Fitting an antibody to an acidic loop and its neighbouring helices on Cas2

A surface crowded with charges poses an awkward problem: each charged group that a binder covers gives up water and needs a partner in return. This site on the CRISPR-associated endoribonuclease Cas2 set loops rich in aspartate and glutamate beside helices that mixed lysine and arginine with hydrophobic residues. The binder was an antibody Fv.

Target sequence: MTTGLLFSAKQFCLVSYDVVEDRARLRIMKLLKAHGFRVQKSVFECILSEAQIANLGKRLAKLIDEETDSVRIYRLCGECRGRVEVLGSGEVSEIPLVTVV

Starting design: VH: QVQLVQSGAEVKKPGSSVKVSCKASGYTFSRYAISWVRQAPGQGLEYLGYINLVYDTANYNDKFKGRVTITADKSTSTAYMELSSLRSEDTAVYYCARSSDTEFEKATDVWGQGTMVTVSS VL: DVVMTQSPLSLPVTLGQPASISCRSSQSSSSIFSDYSLYWFQQRPGQSPRRLIYKGDNRDSGVPDRFSGSGSGTDFTLKISRVEAEDVGVYYCMQRLQGKATFGQGTKLEIK

Co-folded model of the target and the binder:
């Protein structure tokens, strides 16, 4: 059985942040752009494995001030993702099909 | 040059309240949080809570919820901690502190000199 | 409620020798941020506390490099590579998660 060896199960994650300091906020934006799609000013949709979530969490933790800033990571189950409704501009990110080798 | 200067020692009776002030200087007061920590004589440190001055929101240790109020006056750059329904076990030195803990600022903390509050009949 | 347990509570050390202080959190760690939740403080006799380590392993400005923090999950360690006379005092860990902060009970470091 080799279907999952290249990929951990991926999960749809909504990441939002509220960060006071401009340089930190820019760094977080650039970090999240490498992991997903910006759907609002400070909101990203990311499709991540458990290992990627842990690594992202490590990098985010170093960028915020614990007493003035916040970052939220919402891990959505497949059913919950299917219930996301969009009013206005944009679409919901889709999980790529898994390629079996 | 960053300083936190606290109000003087107080002696209080059980059941009363105390309000300790913490005047900040040498930095932009409204861009940081102020934390409050206490230490009973011969004992360890105990966290009370903090106020986020960017959004004017306070967070408290659940042990003290309902008895502690943390506020600030931005016009005087002064934070306050008020503890009500005082008991003898509230006898402690009370500290205010300001911290920075991101890689984008010089990581430092600054503590006030401490305010002794004695609760006795 | 979170309990932070330090070990040892009293630590006599020979000048110039290494020292190690452990801190364990009672919180079952399901947070991806738990490894970066740990802070270390020093309180010299008669002084206000001073932060040494923030977010697990980062030294504050002006803290000598003989101090280092490490750990993950619920188990964390402060190490002093070579104890100096000025290191005498009480050391506290503190865990900060989700807006809540809890100190350990302290470790008194003394020179033998």
């Amino acid at each position: 059985m080799t279907t999952g060896l290249l990929f951990s199960a991926k999960q749809f994650c909504l990441v939002s942040y509220d960060v006071v300091e401009d340089r930190a906020r820019l760094r977080i934006m650039k970090l999240l752009k490498a992991h997903g799609f910006r759907v609002q000013k400070s909101v990203f949709e990311c499709i991540l494995s458990e290992a990627q979530i842990a690594n992202l969490g490590k990098r985010l933790a170093k960028l915020i001030d614990e007493e003035t800033d916040s970052v939220r990571i919402y891990r959505l189950c497949g059913e919950c993702r299917g219930r996301v409704e969009v009013l206005g501009s944009g679409e919901v990110s889709e999980i790529p099909l898994v390629t079996v080798v | 040059q960053v300083q936190l200067v606290q109000s003087g020692a107080e002696v209080k009776k059980p059941g009363s309240s105390v309000k300790v002030s913490c005047k900040a200087s040498g930095y932009t007061f409204s861009r940081y949080a102020i934390s409050w920590v206490r230490q009973a004589p011969g004992q360890g440190l105990e966290y009370l809570g903090y106020i986020n001055l960017v959004y004017d929101t306070a967070n408290y240790n659940d042990k003290f919820k309902g008895r502690v109020t943390i506020t600030a006056d931005k016009s005087t750059s002064t934070a306050y901690m008020e503890l009500s329904s005082l008991r003898s076990e509230d006898t402690a030195v009370y500290y205010c502190a300001r911290s920075s803990d991101t890689e984008f600022e010089k990581a430092t903390d600054v503590w006030g000199q401490g305010t002794m509050v004695t609760v006795s009949s | 409620d979170v309990v932070m347990t330090q070990s040892p509570l009293s630590l006599p050390v020979t000048l110039g020798q290494p020292a190690s202080i452990s801190c364990r959190s009672s919180q079952s760690s399901s947070s991806i941020f738990s490894d970066y939740s740990l802070y270390w403080f020093q309180q010299r006799p008669g002084q206000s506390p001073r932060r040494l380590i923030y977010k697990g392993d980062n030294r504050d400005s002006g803290v000598p490099d003989r101090f280092s923090g490490s750990g993950s999950g619920t188990d964390f360690t402060l190490k002093i590579s070579r104890v100096e006379a000025e290191d005498v005092g009480v050391y506290y860990c503190m865990q900060r998660l989700q807006g809540k902060a809890t100190f350990g009970q302290g470790t008194k470091l003394e020179i033998k």

Every structure and outcome here was predicted by a structural model, and none was verified by measurement. Each trial applied changes chosen by a script to the best design so far, the incumbent, and ranked the variant against it. Residues are numbered sequentially along each chain, without an antibody numbering scheme.

Following heavy p.Phe104Trp and light p.Ile32Tyr in the first trial, predicted binding was reduced. Heavy Phe104, in CDR-H3, had nestled against target Arg23, Ala24, Arg27 and Leu63, while light Ile32, in CDR-L1, had touched target Ile53 and Gly57. The larger side chains may have crowded these helices, but the variant could not be placed reliably, and neither change was tested alone. The starting design remained the incumbent.

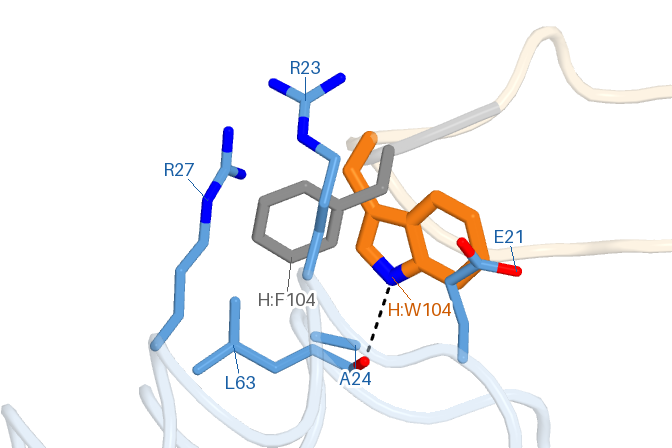
Heavy p.Phe104Trp, with the old side chain in gray, the new one in orange, and target Glu21, Arg23, Ala24, Arg27 and Leu63 in blue. These views use one predicted model apiece and draw its polar contacts as dashes; only those that persist from model to model count as bonds in the text.

Per the model, the second trial's heavy p.Phe104Gln and light p.Phe33Val probably lowered affinity. One change removed the ring beside target Leu63, and the other removed a CDR-L1 ring lying over target Gly57. Glycine leaves room for a broad side chain to approach a helix, so lost hydrophobic cover was a plausible cause, although no dependable structure emerged to show it. Both changes were dropped.

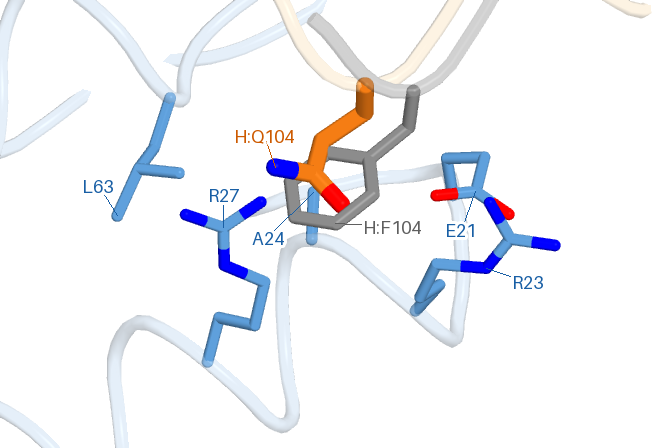
Heavy p.Phe104Gln beside target Glu21, Arg23, Ala24, Arg27 and Leu63.

The third trial concerned heavy p.Asn52Leu, and modelled binding held. In CDR-H2, leucine kept the contact with target Thr68 but could not reproduce asparagine's hydrogen bond to the backbone of target Glu67. That bond was apparently dispensable, or was offset by a new one from heavy Thr102 to the backbone of target Leu63. The incumbent stayed.

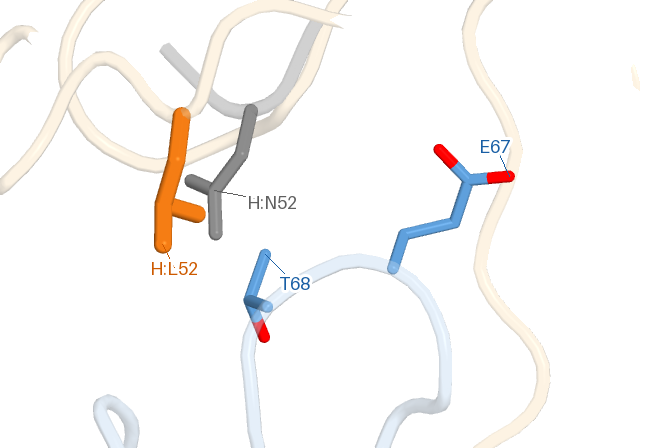
Heavy p.Asn52Leu beside target Glu67 and Thr68.

After heavy p.Asn52His and light p.Phe33Met in the fourth trial, computed affinity was far lower. A ring replaced the amide beside target Glu67 and Thr68, and a flexible chain replaced the ring over target Gly57. With no trustworthy placement for the variant, contacts could not explain the size of the loss, and the pair was discarded.

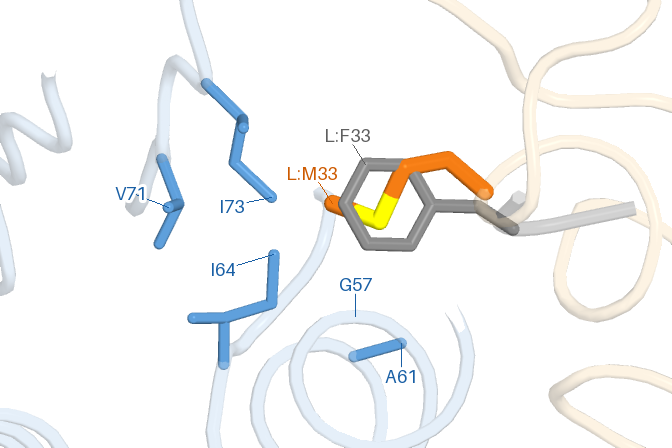
Light p.Phe33Met with target Gly57, Ala61, Ile64, Val71 and Ile73.

Checked in silico, the fifth trial's heavy p.Ala58Ile and light p.Tyr36Leu looked like a wash. Heavy position 58, in CDR-H2, made no lasting target contact in either form. In CDR-L1, leucine still leaned on target Lys58 but lost tyrosine's contact with target Ala61, suggesting that a smaller hydrophobic side chain could serve here. Neither change was kept.

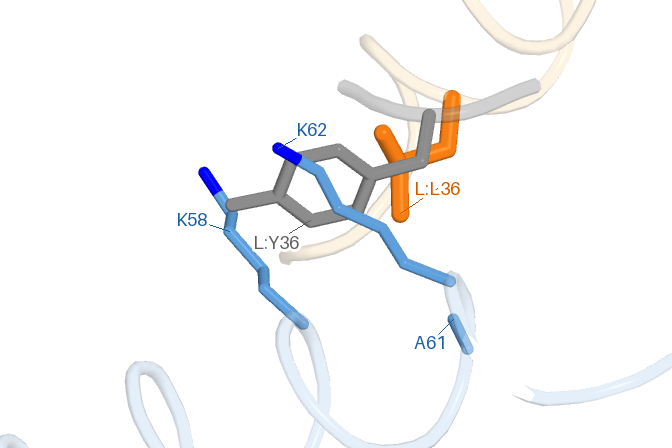
Light p.Tyr36Leu with target Lys58, Ala61 and Lys62.

Following heavy p.Glu105Arg in the sixth trial, predicted binding was enhanced. The CDR-H3 glutamate had only grazed target Glu21, a like charge. Arginine formed salt bridges with target Glu21 and Asp65 and a hydrogen bond to target Thr68. Its long reach and broad, positive tip probably suited the space between these acidic loops. Elsewhere, heavy Arg31 also paired with target Glu21, and heavy Ser99 gained a hydrogen bond to target Glu67. This variant became the incumbent.

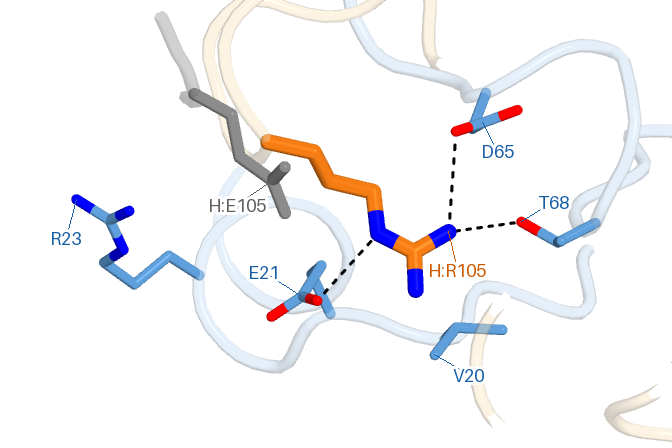
Heavy p.Glu105Arg among target Val20, Glu21, Arg23, Asp65 and Thr68.

Per the model, heavy p.Tyr50Trp and p.Tyr55Phe, the seventh trial, probably did not alter affinity. Both lay in CDR-H2. Tryptophan traded packing against target Glu67 for a hydrogen bond to its backbone. Phenylalanine stayed against target Asp18 but, lacking a hydroxyl, lost the hydrogen bond to it. The gain and loss may have cancelled, and the incumbent kept both tyrosines.

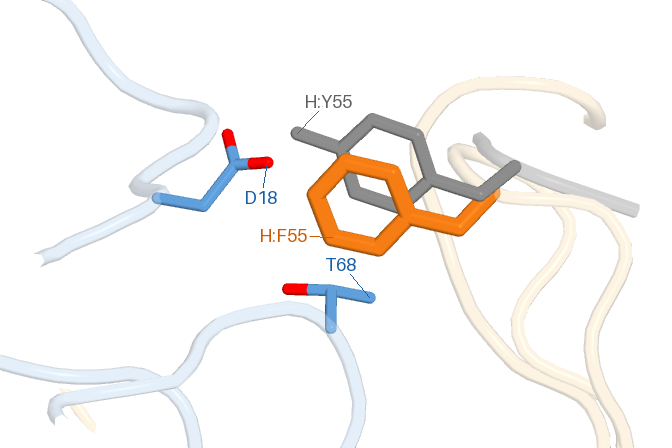
Heavy p.Tyr55Phe beside target Asp18 and Thr68.

The subject of the eighth trial was heavy p.Thr102Ser, and computed binding held steady. Serine rested against target Ile64 and Asp65 just as threonine had, so the methyl group at this CDR-H3 position seemed to contribute little. The change was not adopted.

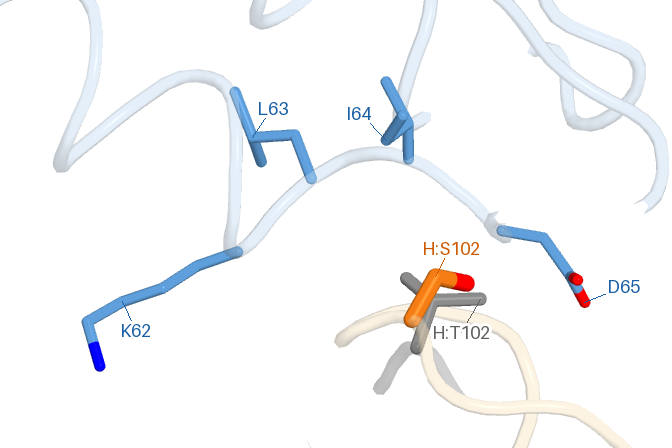
Heavy p.Thr102Ser with target Lys62, Leu63, Ile64 and Asp65.

After heavy p.Arg105Ser and light p.Arg96Lys in the ninth trial, expected affinity was lower. The short, neutral serine gave up all of arginine's contacts with target Glu21, Asp65 and Thr68. In CDR-L3, lysine lost packing against target Glu67 but preserved the salt bridge. That pointed to the heavy change as the likelier cause, though the trial did not separate them. Both arginines stayed.

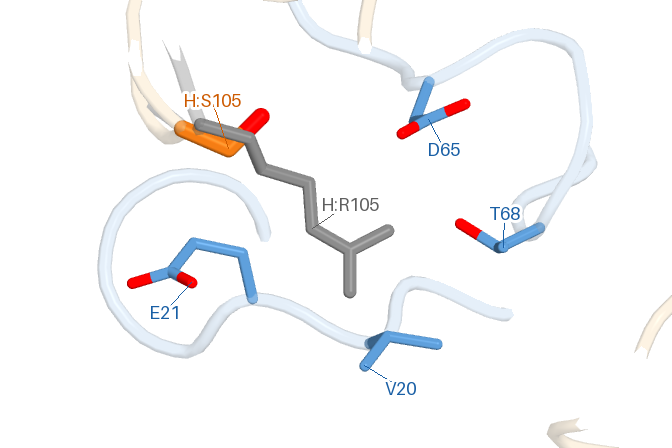
Heavy p.Arg105Ser among target Val20, Glu21, Asp65 and Thr68.

Checked in silico, heavy p.Tyr55His and p.Ser99Leu, the tenth trial, looked like an upgrade. The smaller histidine kept a hydrogen bond to target Asp18 without tyrosine's packing. In CDR-H3, serine's hydrogen bond to target Glu67 gave way to one from leucine's backbone. Heavy Asn52 also settled against target Thr68, and light Lys55 against target Ala61. These modest shifts did not clearly explain the gain, and the changes entered the incumbent together.

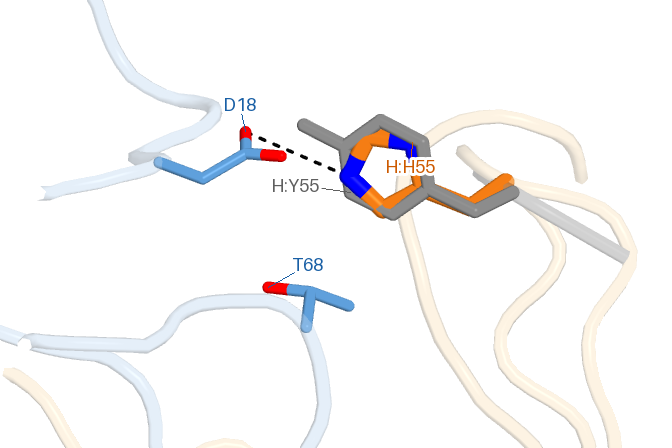
Heavy p.Tyr55His beside target Asp18 and Thr68.

Following heavy p.Thr102Ser on this new incumbent in the eleventh trial, predicted binding was essentially unaltered. Serine still touched target Asp65 but no longer reached target Ile64, a contact that apparently mattered little. Threonine remained.

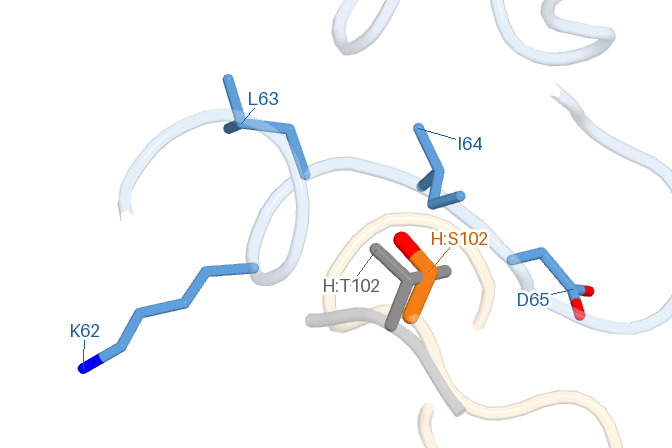
Heavy p.Thr102Ser alongside target Lys62, Leu63, Ile64 and Asp65.

Per the model, the twelfth trial's heavy p.Thr102Ser and light p.Asn58Asp probably boosted affinity. The CDR-L2 asparagine had lacked a stable target contact, whereas aspartate formed a salt bridge with target Lys62. Light Lys55 gained packing and a backbone hydrogen bond with that same residue. Heavy Ser102 traded contact with target Ile64 for a hydrogen bond to the backbone of target Leu63. Since serine alone had made no clear difference, the new charge pair was the likelier source of the gain, perhaps with help from serine. Both changes were carried forward.

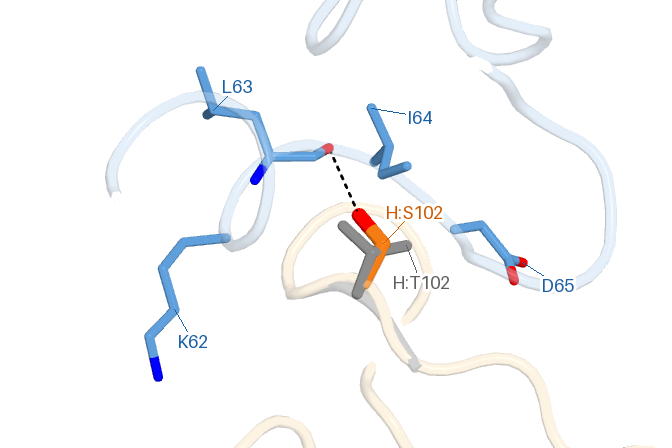
Heavy p.Thr102Ser next to target Lys62, Leu63, Ile64 and Asp65.

The thirteenth trial concerned light p.Tyr39Arg and p.Lys55Glu, and modelled binding worsened sharply. In CDR-L1, arginine made a salt bridge with target Glu66, which tyrosine had only brushed. In CDR-L2, glutamate stayed against target Lys62 but lost lysine's hydrogen bonds to the backbone of target Ala61 and Ile64. Heavy Asp101 and Ser102 also lost their bonds to the target backbone. A negative charge near backbone carbonyls may have been costly, or arginine may have disturbed the neighbouring loops. The incumbent stood.

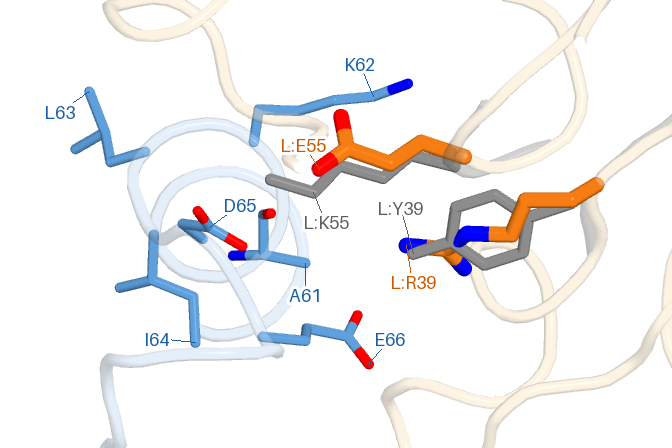
Light p.Lys55Glu and p.Tyr39Arg with the target stretch from Ala61 to Glu66.

After heavy p.Ser35Lys in the fourteenth trial, computed affinity was about the same. This CDR-H1 change turned a hydrogen bond with target Glu67 into a salt bridge, while heavy Ser100 lost its backbone hydrogen bond to that glutamate. The cost of stripping water from lysine may also have offset the added attraction. Serine was retained.

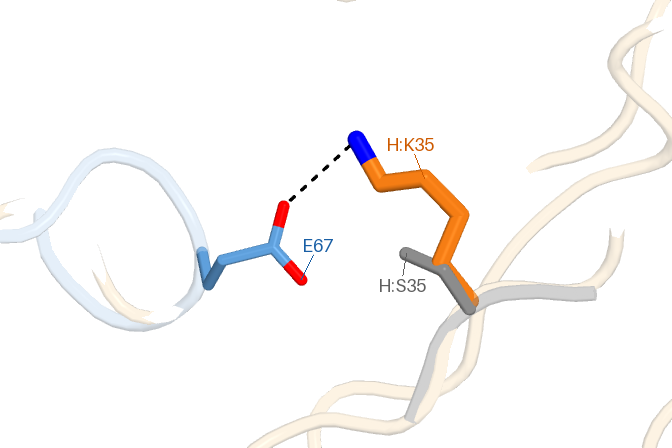
Heavy p.Ser35Lys beside target Glu67.

Checked in silico, the fifteenth trial's heavy p.Asp101Lys and light p.Lys55Phe looked like an even trade. The CDR-H3 change removed a negative charge near target Asp65 but sacrificed a hydrogen bond to the backbone of target Glu66, and the new lysine hardly reached the target. Light Phe55 lay against target Lys62 without the former hydrogen bonds. Relief from repulsion may have balanced these losses. Neither change was kept.

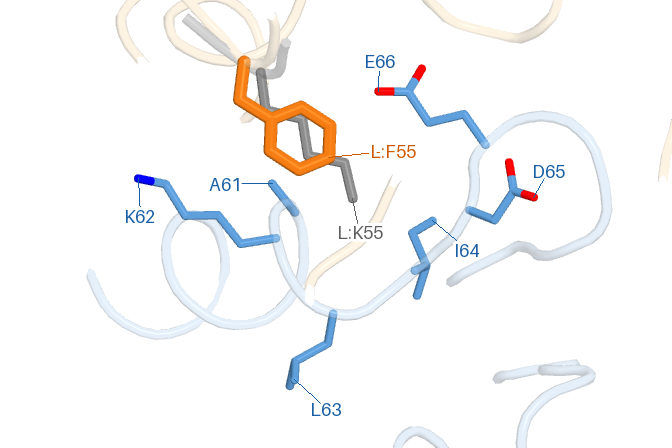
Light p.Lys55Phe with the target stretch from Ala61 to Glu66.

The best design overall came from the twelfth trial and carried heavy p.Tyr55His, p.Ser99Leu, p.Thr102Ser and p.Glu105Arg, together with light p.Asn58Asp. It ranked far above the start in predicted binding, and its interface was modelled with confidence.

Final design: VH: QVQLVQSGAEVKKPGSSVKVSCKASGYTFSRYAISWVRQAPGQGLEYLGYINLVHDTANYNDKFKGRVTITADKSTSTAYMELSSLRSEDTAVYYCARLSDSEFRKATDVWGQGTMVTVSS VL: DVVMTQSPLSLPVTLGQPASISCRSSQSSSSIFSDYSLYWFQQRPGQSPRRLIYKGDDRDSGVPDRFSGSGSGTDFTLKISRVEAEDVGVYYCMQRLQGKATFGQGTKLEIK

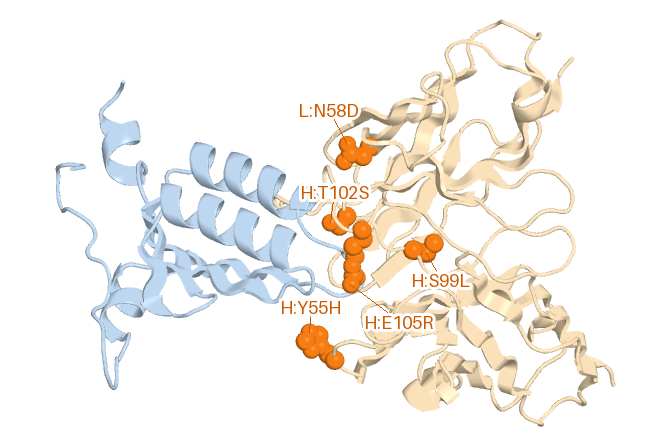
The whole final complex, with the target in pale blue, the binder in pale orange, and side chains that differ from the start as orange spheres.

The predictions favored a binder that matched charge locally. The clearest case was a long, positive arginine at heavy 105, spanning target Glu21 and Asp65. Aspartates at light 57 and 58 met target Lys62, while target Glu67 was held by a positive side chain at light 96, a polar one at heavy 35 and the CDR-H3 backbone. Histidine at heavy 55, hydrogen bonding to target Asp18, was favored in combination with leucine at heavy 99, and heavy 102 accepted either serine or threonine.

On the helices, the predictions favored keeping hydrophobic heavy Phe104, light Ile32 and light Phe33, although these were only ever replaced in paired changes. With the same caution, they argued against a short, neutral residue at heavy 105 and against glutamate at light 55 combined with arginine at light 39. An extra salt bridge did not guarantee better predicted binding, and it appeared most useful when the surrounding backbone hydrogen bonds largely survived.